# Reading an antibody interface on a DUF2442 protein

A tyrosine on a strand stands out in this site, an aromatic ring among aliphatic and acidic side chains. The target is a DUF2442 domain-containing protein from Gammaproteobacteria, and the binder is an antibody Fv. All structures and outcomes here come from modelling, and none has been checked by experiment.

Target sequence: MTLPKVSTVIAKPGYILVLKFTDGKTGEVCIAESLHGPLFEPLRKPENFLLAAVDDFGAVYWPLPECNHTPDYAPDALYRMLG

Starting design: VH: QVQLVQSGAEVKKPGASVKVSCKASGYTSTRFRISWVRQAPGQGLEWMGVIKGDGSAEYAQKLQGRVTMTTDTSTSTAYMELRSLRSDDTAVYYCARDTRHALDVWGQGTTVTVSS VL: DIQMTQSPSSLSASVGDRVTITCRASEDIEYLVSWYQQKPGKAPKLLIYAAARLQTGVPSRFSGSGSGTDFTLTISSLQPEDFATYYCQQNFDKKTFGQGTKLEIK

Folding the sequences together gives this model.
């Protein structure tokens, strides 16, 4: 039907995202295996990972202090990872 | 280098409306998200609401129904309109860039005085 | 709405003092607190976000700590330019501010 949208995100140690979706689904996902390459590797620093936020379209992104670099994570991928 | 420049001071009568503008320079419009905060004379900061990048807004509960926040993404300008003004709406009104974790860049403030 | 209660409401201190200001949230807000400094006639300035992360350009004598409901802002050695009003803000839901702490010279 509609694409999943994240409504809230909280970052936790161990590269864990605590998620709530607009349809009420909730859960935790670990994304450690995704944190490689130029875009995502900065998120291996805990102080950067903690900046996880939901953009205005329901995706998770990281508003890093450097304004040119905004990693994001597709909400449908995160939805599928909940188990 | 991100700057927020607000419109000038306003004097209004009770029952009127005021619309304050906030023009952003130095950042991209794809993450254009502005919170509004007011401060009555001698008082603390009060969060009023946020206009989001998708054009939707979220308001403080006590202002629901009296406030409208909008954007014009072509000019990178946010607007806050407060209706049915009362004397206790006299305050400095700030816009600020909202990073979800903080308000990291602030406008200079717009003084709104509501008096009969 | 989430209430933020700051302590103390005002505080007198001397240059060189260590100052601690606390903020208590009415609900668990994880690490989602920011701290601001405001001088008379000026817009607030962000000091700390995500409870403990120092904003770029802010002197290292400022630090933040806490999680859950209890948070602190610490100034390790007070300077003349630090006399101001300080605010906490929760960023969990609807971004409410604490009532402020006025730091005055003794």
């Amino acid at each position: 039907m509609t694409l999943p949208k994240v409504s809230t995100v909280i970052a936790k140690p161990g590269y864990i995202l605590v998620l709530k979706f607009t349809d009420g689904k909730t859960g935790e996902v670990c994304i450690a295996e995704s944190l490689h390459g130029p875009l995502f590797e900065p998120l291996r620093k805990p102080e950067n990972f903690l900046l996880a936020a939901v953009d205005d379209f329901g995706a998770v992104y990281w508003p890093l202090p450097e304004c040119n670099h905004t990693p994001d994570y597709a909400p449908d991928a995160l939805y599928r990872m909940l188990g | 280098q991100v700057q927020l420049v607000q419109s000038g001071a306003e004097v209004k009568k009770p029952g009127a409306s005021v619309k304050v503008s906030c023009k952003a320079s130095g950042y991209t419009s794809t993450r254009f998200r502005i919170s509004w905060v007011r401060q009555a004379p001698g008082q603390g900061l009060e969060w009023m609401g946020v206009i989001k990048g998708d054009g939707s807004a979220e308001y403080a509960q006590k202002l629901q129904g009296r406030v409208t926040m909008t954007t014009d993404t072509s000019t990178s300008t946010a607007y806050m309109e407060l209706r049915s003004l009362r004397s206790d709406d006299t305050a400095v009104y700030y816009c600020a860039r909202d990073t979800r974790h903080a308000l990291d860049v602030w406008g200079q403030g717009t003084t709104v005085t509501v008096s009969s | 709405d989430i209430q933020m209660t700051q302590s103390p409401s005002s505080l007198s201190a001397s240059v060189g003092d260590r100052v601690t200001i606390t903020c208590r949230a009415s609900e668990d807000i994880e690490y989602l607190v920011s701290w601001y400094q405001q001088k008379p006639g000026k817009a607030p300035k962000l000091l700390i976000y995500a409870a403990a992360r120092l904003q770029t350009g802010v002197p290292s004598r400022f630090s933040g700590s806490g999680s859950g409901t209890d948070f602190t802002l610490t100034i390790s050695s007070l300077q003349p330019e630090d006399f101001a009003t300080y605010y906490c803000q929760q960023n969990f839901d609807k971004k409410t501010f604490g009532q402020g702490t006025k730091l005055e010279i003794k």

Binder residues are marked HC (heavy chain) or LC (light chain), and unmarked residues belong to the target. Numbering runs sequentially along each chain instead of following an antibody scheme. Each mutant is built on the best design so far, the incumbent, and compared with it.

At the start, the HC loops face the stretch from Leu51 to Phe57, along with Tyr61. The LC meets Ile10 and Ala11 on a strand, and the helical residues Glu47, Asn48, Leu50 and Leu51.

## 1. LC L32T

Q: What does LC L32T do in CDR-L1?

A: The predicted effect is negative. LC Leu32 only grazes Ile10, and the threonine mutant cannot be placed on the target with confidence. A shorter, more polar side chain may suit isoleucine less well, but so faint a contact hardly explains the result. The starting design stays.

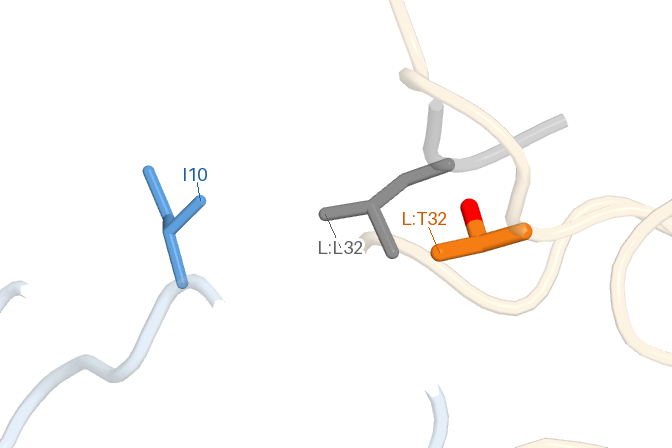
LC L32T beside Ile10, with the old side chain in gray, the new one in orange and the target's residues in blue. In every panel, a dashed line is a polar contact in that particular model; the text counts only contacts that most of the models share.

## 2. HC K52Y

Q: How does HC K52Y, in CDR-H2, fare?

A: Predicted binding is weaker, and the substitution is dropped. HC Lys52 lies against Asp56, while the tyrosine mutant has no reliable pose. A flexible, positive side chain plausibly suits this acidic loop better than a rigid, neutral ring.

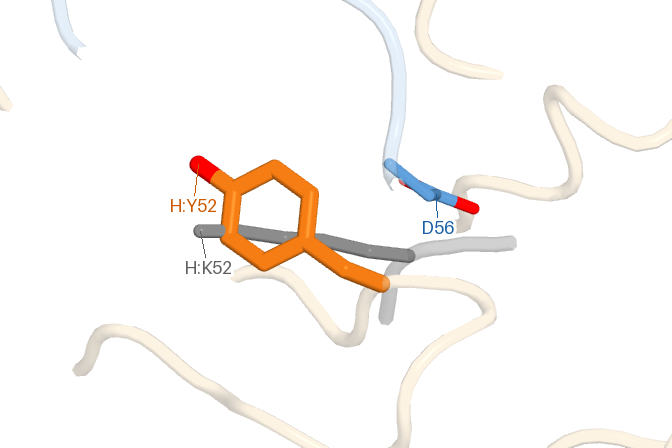
HC K52Y shown with Asp56.

## 3. HC R100Q

Q: What follows from HC R100Q in CDR-H3?

A: The predicted effect is positive, and this mutant becomes the incumbent. HC Arg100 packs against Ala53 and hydrogen-bonds to the backbone of Val54. Glutamine keeps both interactions and also packs against Val54. Elsewhere, HC Asp54 loses its packing with Phe57.

A backbone hydrogen bond needs no charged partner, so the shorter, neutral amide may do the same job while fitting more closely against these small hydrophobic residues.

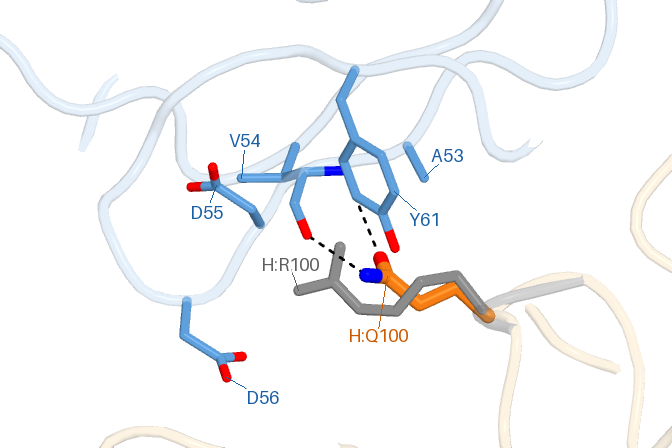
HC R100Q with Ala53, Val54, Asp55, Asp56 and Tyr61.

## 4. HC H101W, LC L32Q

Q: What happens when HC H101W in CDR-H3 is paired with LC L32Q in CDR-L1?

A: Predicted binding is much weaker, so neither is kept. In the incumbent, HC His101 hydrogen-bonds to the backbone of Leu51 and Ala52 and packs against Leu51, while LC Leu32 rests on Ile10. The mutant yields no trustworthy pose.

Tryptophan may be too bulky to reproduce histidine's bonds, and glutamine puts a polar group beside a hydrophobic one. Either or both could be responsible.

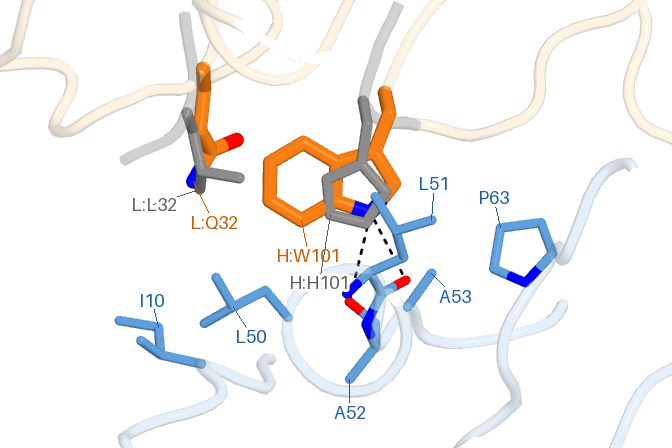
HC H101W and LC L32Q with Ile10, Leu50, Leu51, Ala52, Ala53 and Pro63.

## 5. HC T30G/G53S

Q: What comes of HC T30G/G53S, spanning CDR-H1 and CDR-H2?

A: Predicted binding is about the same, and the incumbent stands. HC Thr30 brushes Asp56 and Phe57, and glycine remains just as marginal, also skimming Asp55. HC Ser53 retains the glycine's backbone hydrogen bond to Asp56 and adds side-chain bonding to it.

Elsewhere, HC Arg33 gains a hydrogen bond to the Val54 backbone, and LC Tyr31 stops packing against Ala11. Gains and losses may simply cancel.

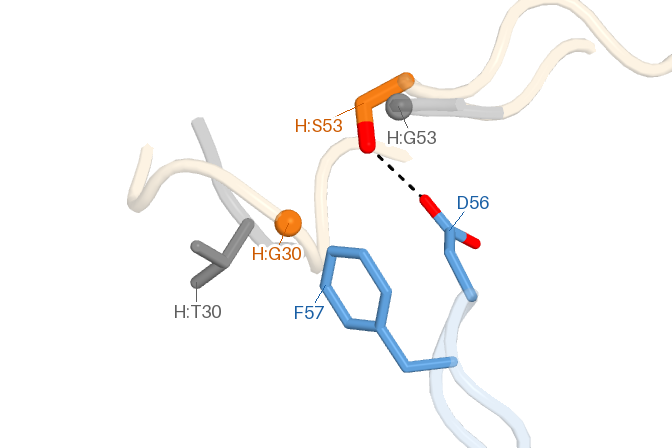
HC T30G/G53S near Asp56 and Phe57.

## 6. HC D54F

Q: How does the design respond to HC D54F in CDR-H2?

A: The predicted effect is neutral, so the substitution is left behind. HC Asp54 makes only glancing contact with Asp56, whereas phenylalanine packs against both Asp56 and Phe57. Replacing an acid near another acid and adding aromatic packing both sound helpful, and the contacts do not explain why no benefit appears.

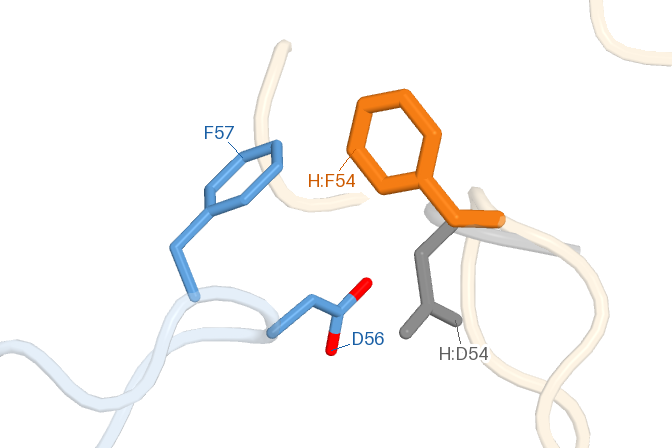
HC D54F alongside Asp56 and Phe57.

## 7. HC D54Y, LC Y31V

Q: What about HC D54Y in CDR-H2 together with LC Y31V in CDR-L1?

A: The predicted effect is strongly negative, and the incumbent is retained. HC Asp54 has little contact to lose. LC Tyr31, however, packs against Ile10, Ala11 and Leu50 and hydrogen-bonds to the backbone of Ala11 and Leu50, linking strand to helix. No dependable pose emerges for the mutant.

Valine has neither the reach nor the hydroxyl for that role. Since HC position 54 has already tolerated a ring, LC Y31V is the likelier cause, though this pair cannot prove it.

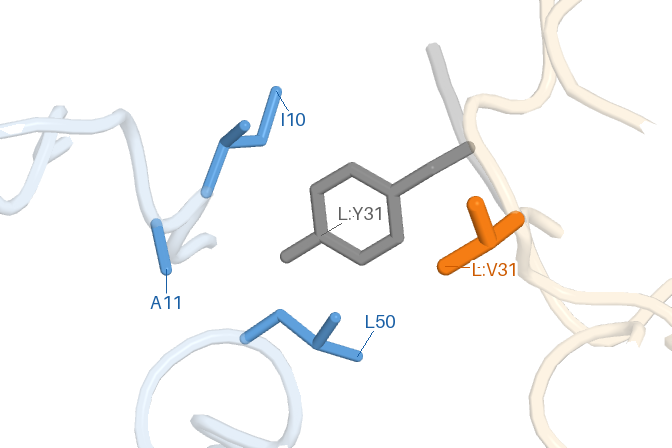
LC Y31V with Ile10, Ala11 and Leu50.

## 8. HC R31V/R33D

Q: Where does HC R31V/R33D, in CDR-H1, leave the design?

A: Predicted binding is essentially unchanged, and neither substitution carries forward. In the incumbent, HC Arg31 forms salt bridges with Asp55 and Asp72, hydrogen-bonds to Thr70 and packs against Tyr61. Valine offers only packing, against Asp55 and Tyr61.

HC Arg33, paired with Asp56 in the starting design, has no stable contact by now, and aspartate puts a like charge near Asp56. LC Glu30 also loses its packing with Ile10. That all this is tolerated suggests the salt bridges contribute little, perhaps because water competes for the charges.

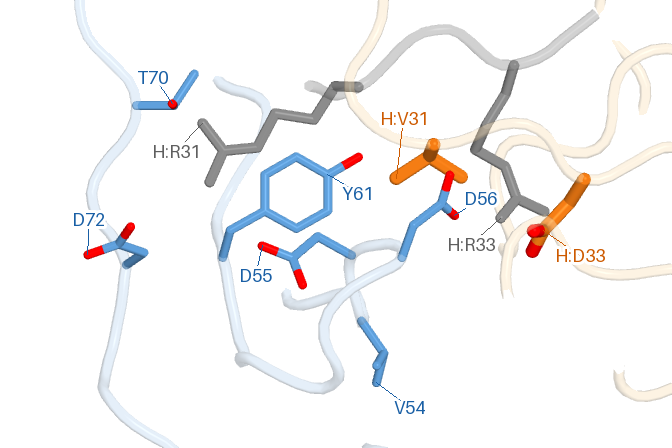
HC R31V/R33D with Val54, Asp55, Asp56, Tyr61, Thr70 and Asp72.

## 9. HC R33W

Q: What does HC R33W bring to CDR-H1?

A: There is no appreciable predicted effect, and the incumbent remains. Where arginine has no lasting contact, tryptophan just reaches Val54 and Asp56. HC Arg31 gains a backbone hydrogen bond to Tyr61, while HC His101 loses its bond to the Leu51 backbone. With such different side chains accepted, HC position 33 appears peripheral.

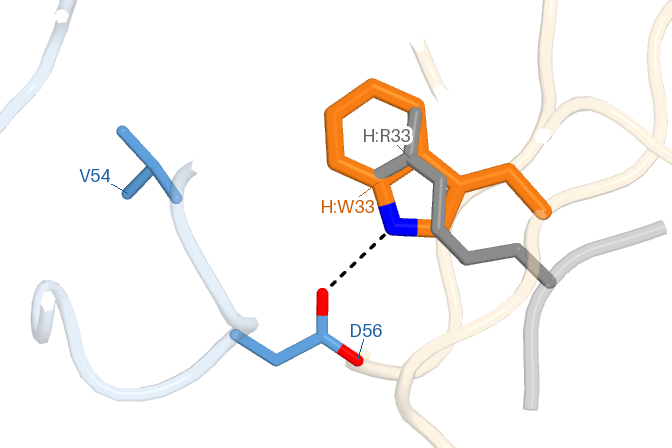
HC R33W near Val54 and Asp56.

## 10. LC L32T

Q: How does LC L32T behave in a design carrying HC R100Q?

A: Predicted binding holds roughly level, and the substitution is not adopted. Leucine packs against Ile10, and threonine makes no consistent contact with the target. The same change is unfavorable in the starting design, so its cost seems to depend on the background. Perhaps HC Gln100 steadies the interface enough to make this contact dispensable.

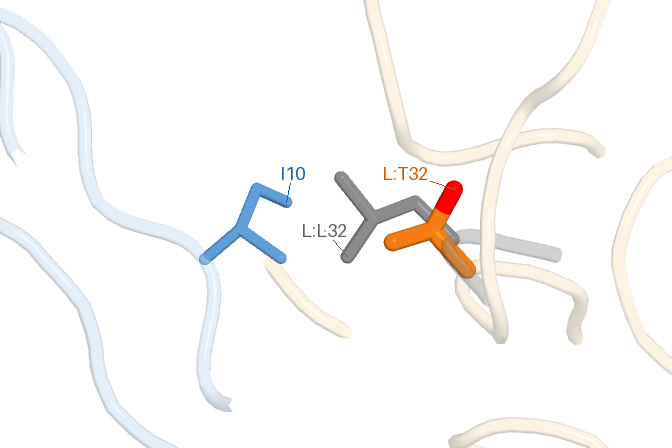
LC L32T shown next to Ile10.

## 11. LC Y31F

Q: What is the result of LC Y31F in CDR-L1?

A: Predicted binding weakens, and tyrosine stays. The mutant has no convincing pose. Phenylalanine retains the ring that packs against Ile10, Ala11 and Leu50, but lacks the hydroxyl needed for side-chain hydrogen bonds to the backbone of Ala11 and Leu50. This single change points to the hydroxyl as important, which also fits the outcome with valine.

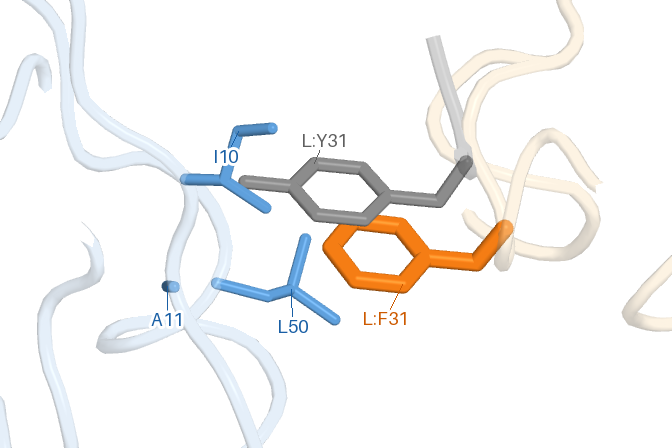
LC Y31F with Ile10, Ala11 and Leu50.

## 12. LC E30L

Q: How does LC E30L, also in CDR-L1, turn out?

A: Predicted binding is stronger, making this the new incumbent. LC Glu30 packs against Ile10, whereas leucine lightly touches Ile10, Ala11 and Lys12. LC Tyr31 meanwhile loses its packing with Ala11 and its hydrogen bond to the Leu50 backbone.

These contacts do not account for the gain. One possibility is that leucine avoids the cost of shielding a charge from water beside Ile10.

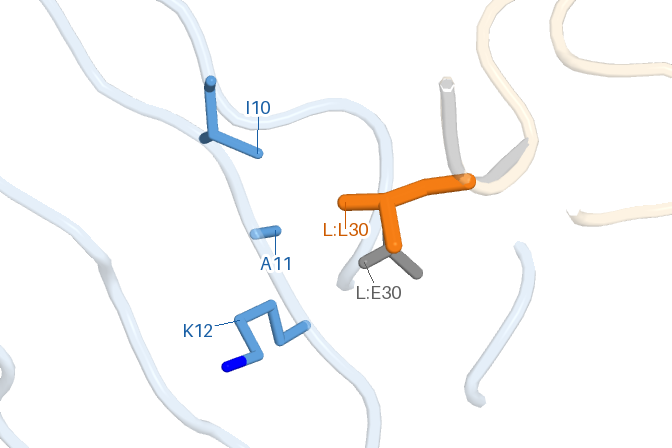
LC E30L with Ile10, Ala11 and Lys12, the old binder laid onto the new pose.

## 13. HC G53L/H101D

Q: What does HC G53L/H101D do across CDR-H2 and CDR-H3?

A: The predicted effect is sharply negative, and both are discarded. HC Gly53 sits at the fringe of Asp56, and HC His101 packs against Leu51 while bonding to the backbone of Leu51 and Ala52. The modelled position of the mutant is uncertain.

Leucine may crowd the loop, and aspartate cannot normally donate hydrogen bonds to backbone carbonyls. Both mutants that replace HC His101 fare much worse, but each carries another substitution that could share the blame.

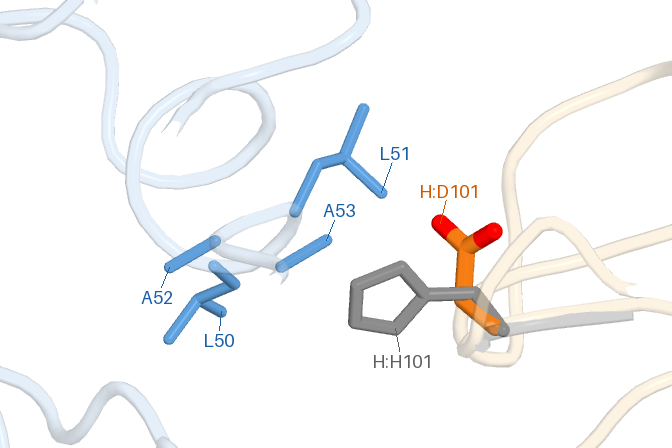
HC H101D with Leu50, Leu51, Ala52 and Ala53, the mutant laid onto the earlier design's pose.

## 14. HC R31S, LC F92Y

Q: What happens with HC R31S in CDR-H1 plus LC F92Y in CDR-L3?

A: Together they have a positive predicted effect, and both enter the incumbent. HC Arg31 at this stage packs against Asp55 and Tyr61. Serine keeps the Tyr61 contact and hydrogen-bonds to the Val54 backbone. LC Tyr92 packs against Ile10 as phenylalanine does, and LC Tyr31 regains its bond to the Leu50 backbone.

A short hydroxyl side chain may suit the strand better than a long, charged one, but the credit cannot be divided between the substitutions.

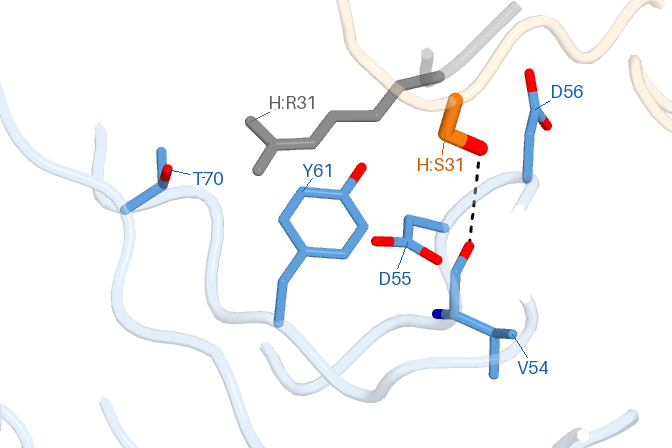
HC R31S with Val54, Asp55, Asp56, Tyr61 and Thr70.

## 15. HC G53N

Q: How does HC G53N fare in CDR-H2?

A: Predicted binding is weaker, so glycine is kept. Asparagine hydrogen-bonds to Asp56 and packs against it, where glycine scarcely makes contact. However, LC Tyr31 loses its hydrogen bond to the Ala11 backbone.

The larger side chain may shift the binder, gaining a local bond at the expense of a more useful one. That would fit the tolerance of small serine here and the decline with leucine, although both come with other substitutions.

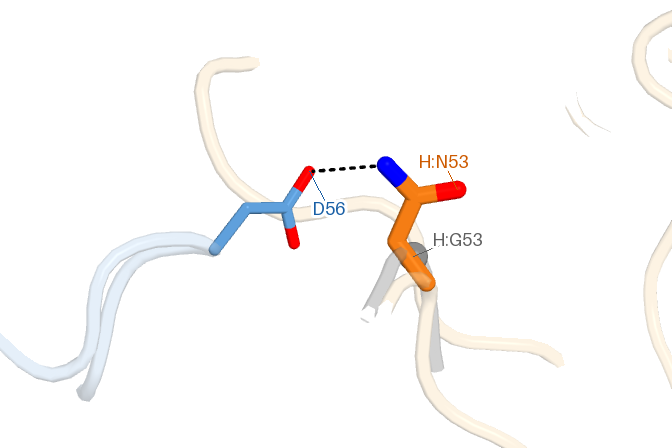
HC G53N beside Asp56.

## The resulting design

The best design overall comes from mutant 14 and carries HC R31S/R100Q and LC E30L/F92Y. Its predicted binding is much stronger than that of the starting design, with moderate confidence in the modelled interface.

Final design: VH: QVQLVQSGAEVKKPGASVKVSCKASGYTSTSFRISWVRQAPGQGLEWMGVIKGDGSAEYAQKLQGRVTMTTDTSTSTAYMELRSLRSDDTAVYYCARDTQHALDVWGQGTTVTVSS VL: DIQMTQSPSSLSASVGDRVTITCRASEDILYLVSWYQQKPGKAPKLLIYAAARLQTGVPSRFSGSGSGTDFTLTISSLQPEDFATYYCQQNYDKKTFGQGTKLEIK

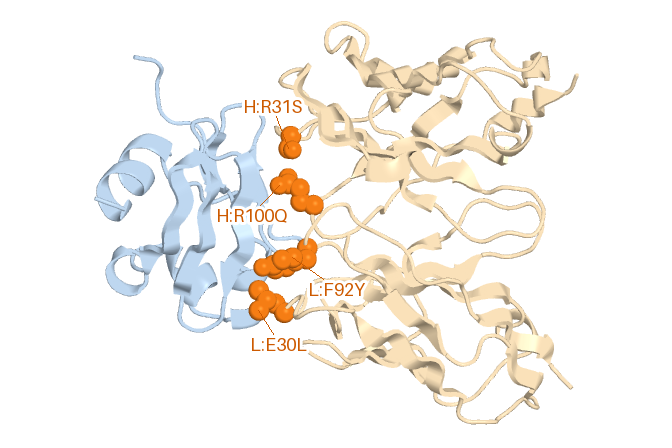
The whole final complex, with the target in pale blue, the binder in pale orange and the side chains that differ from the start as orange spheres.

## What this target wants

The predictions favor neutral side chains that hydrogen-bond to the target's backbone while packing against nearby hydrophobic residues. The clearest cases are tyrosine at LC 31, bonding to Ala11 and Leu50, and glutamine at HC 100, bonding to Val54. With less direct evidence, they favor histidine at HC 101, which finally bonds to Leu50 and Ala52, and serine at HC 31, between Val54 and Tyr61.

Around Ile10, the favored design has leucine at LC 30 and LC 32 and tyrosine at LC 92. LC Tyr49 covers Leu51, and LC Arg53 bonds to the Glu47 backbone and forms a salt bridge with Glu66, though neither binder position is varied. Asp56 is held through the backbone of HC Thr30 and HC Phe32.

The predictions argue against removing the LC Tyr31 hydroxyl, placing tyrosine at HC 52 or going beyond a very small residue at HC 53, and they suggest caution in replacing HC His101. Added bulk at HC 33 or HC 54 brings no predicted gain, and salt bridges from CDR-H1 appear dispensable.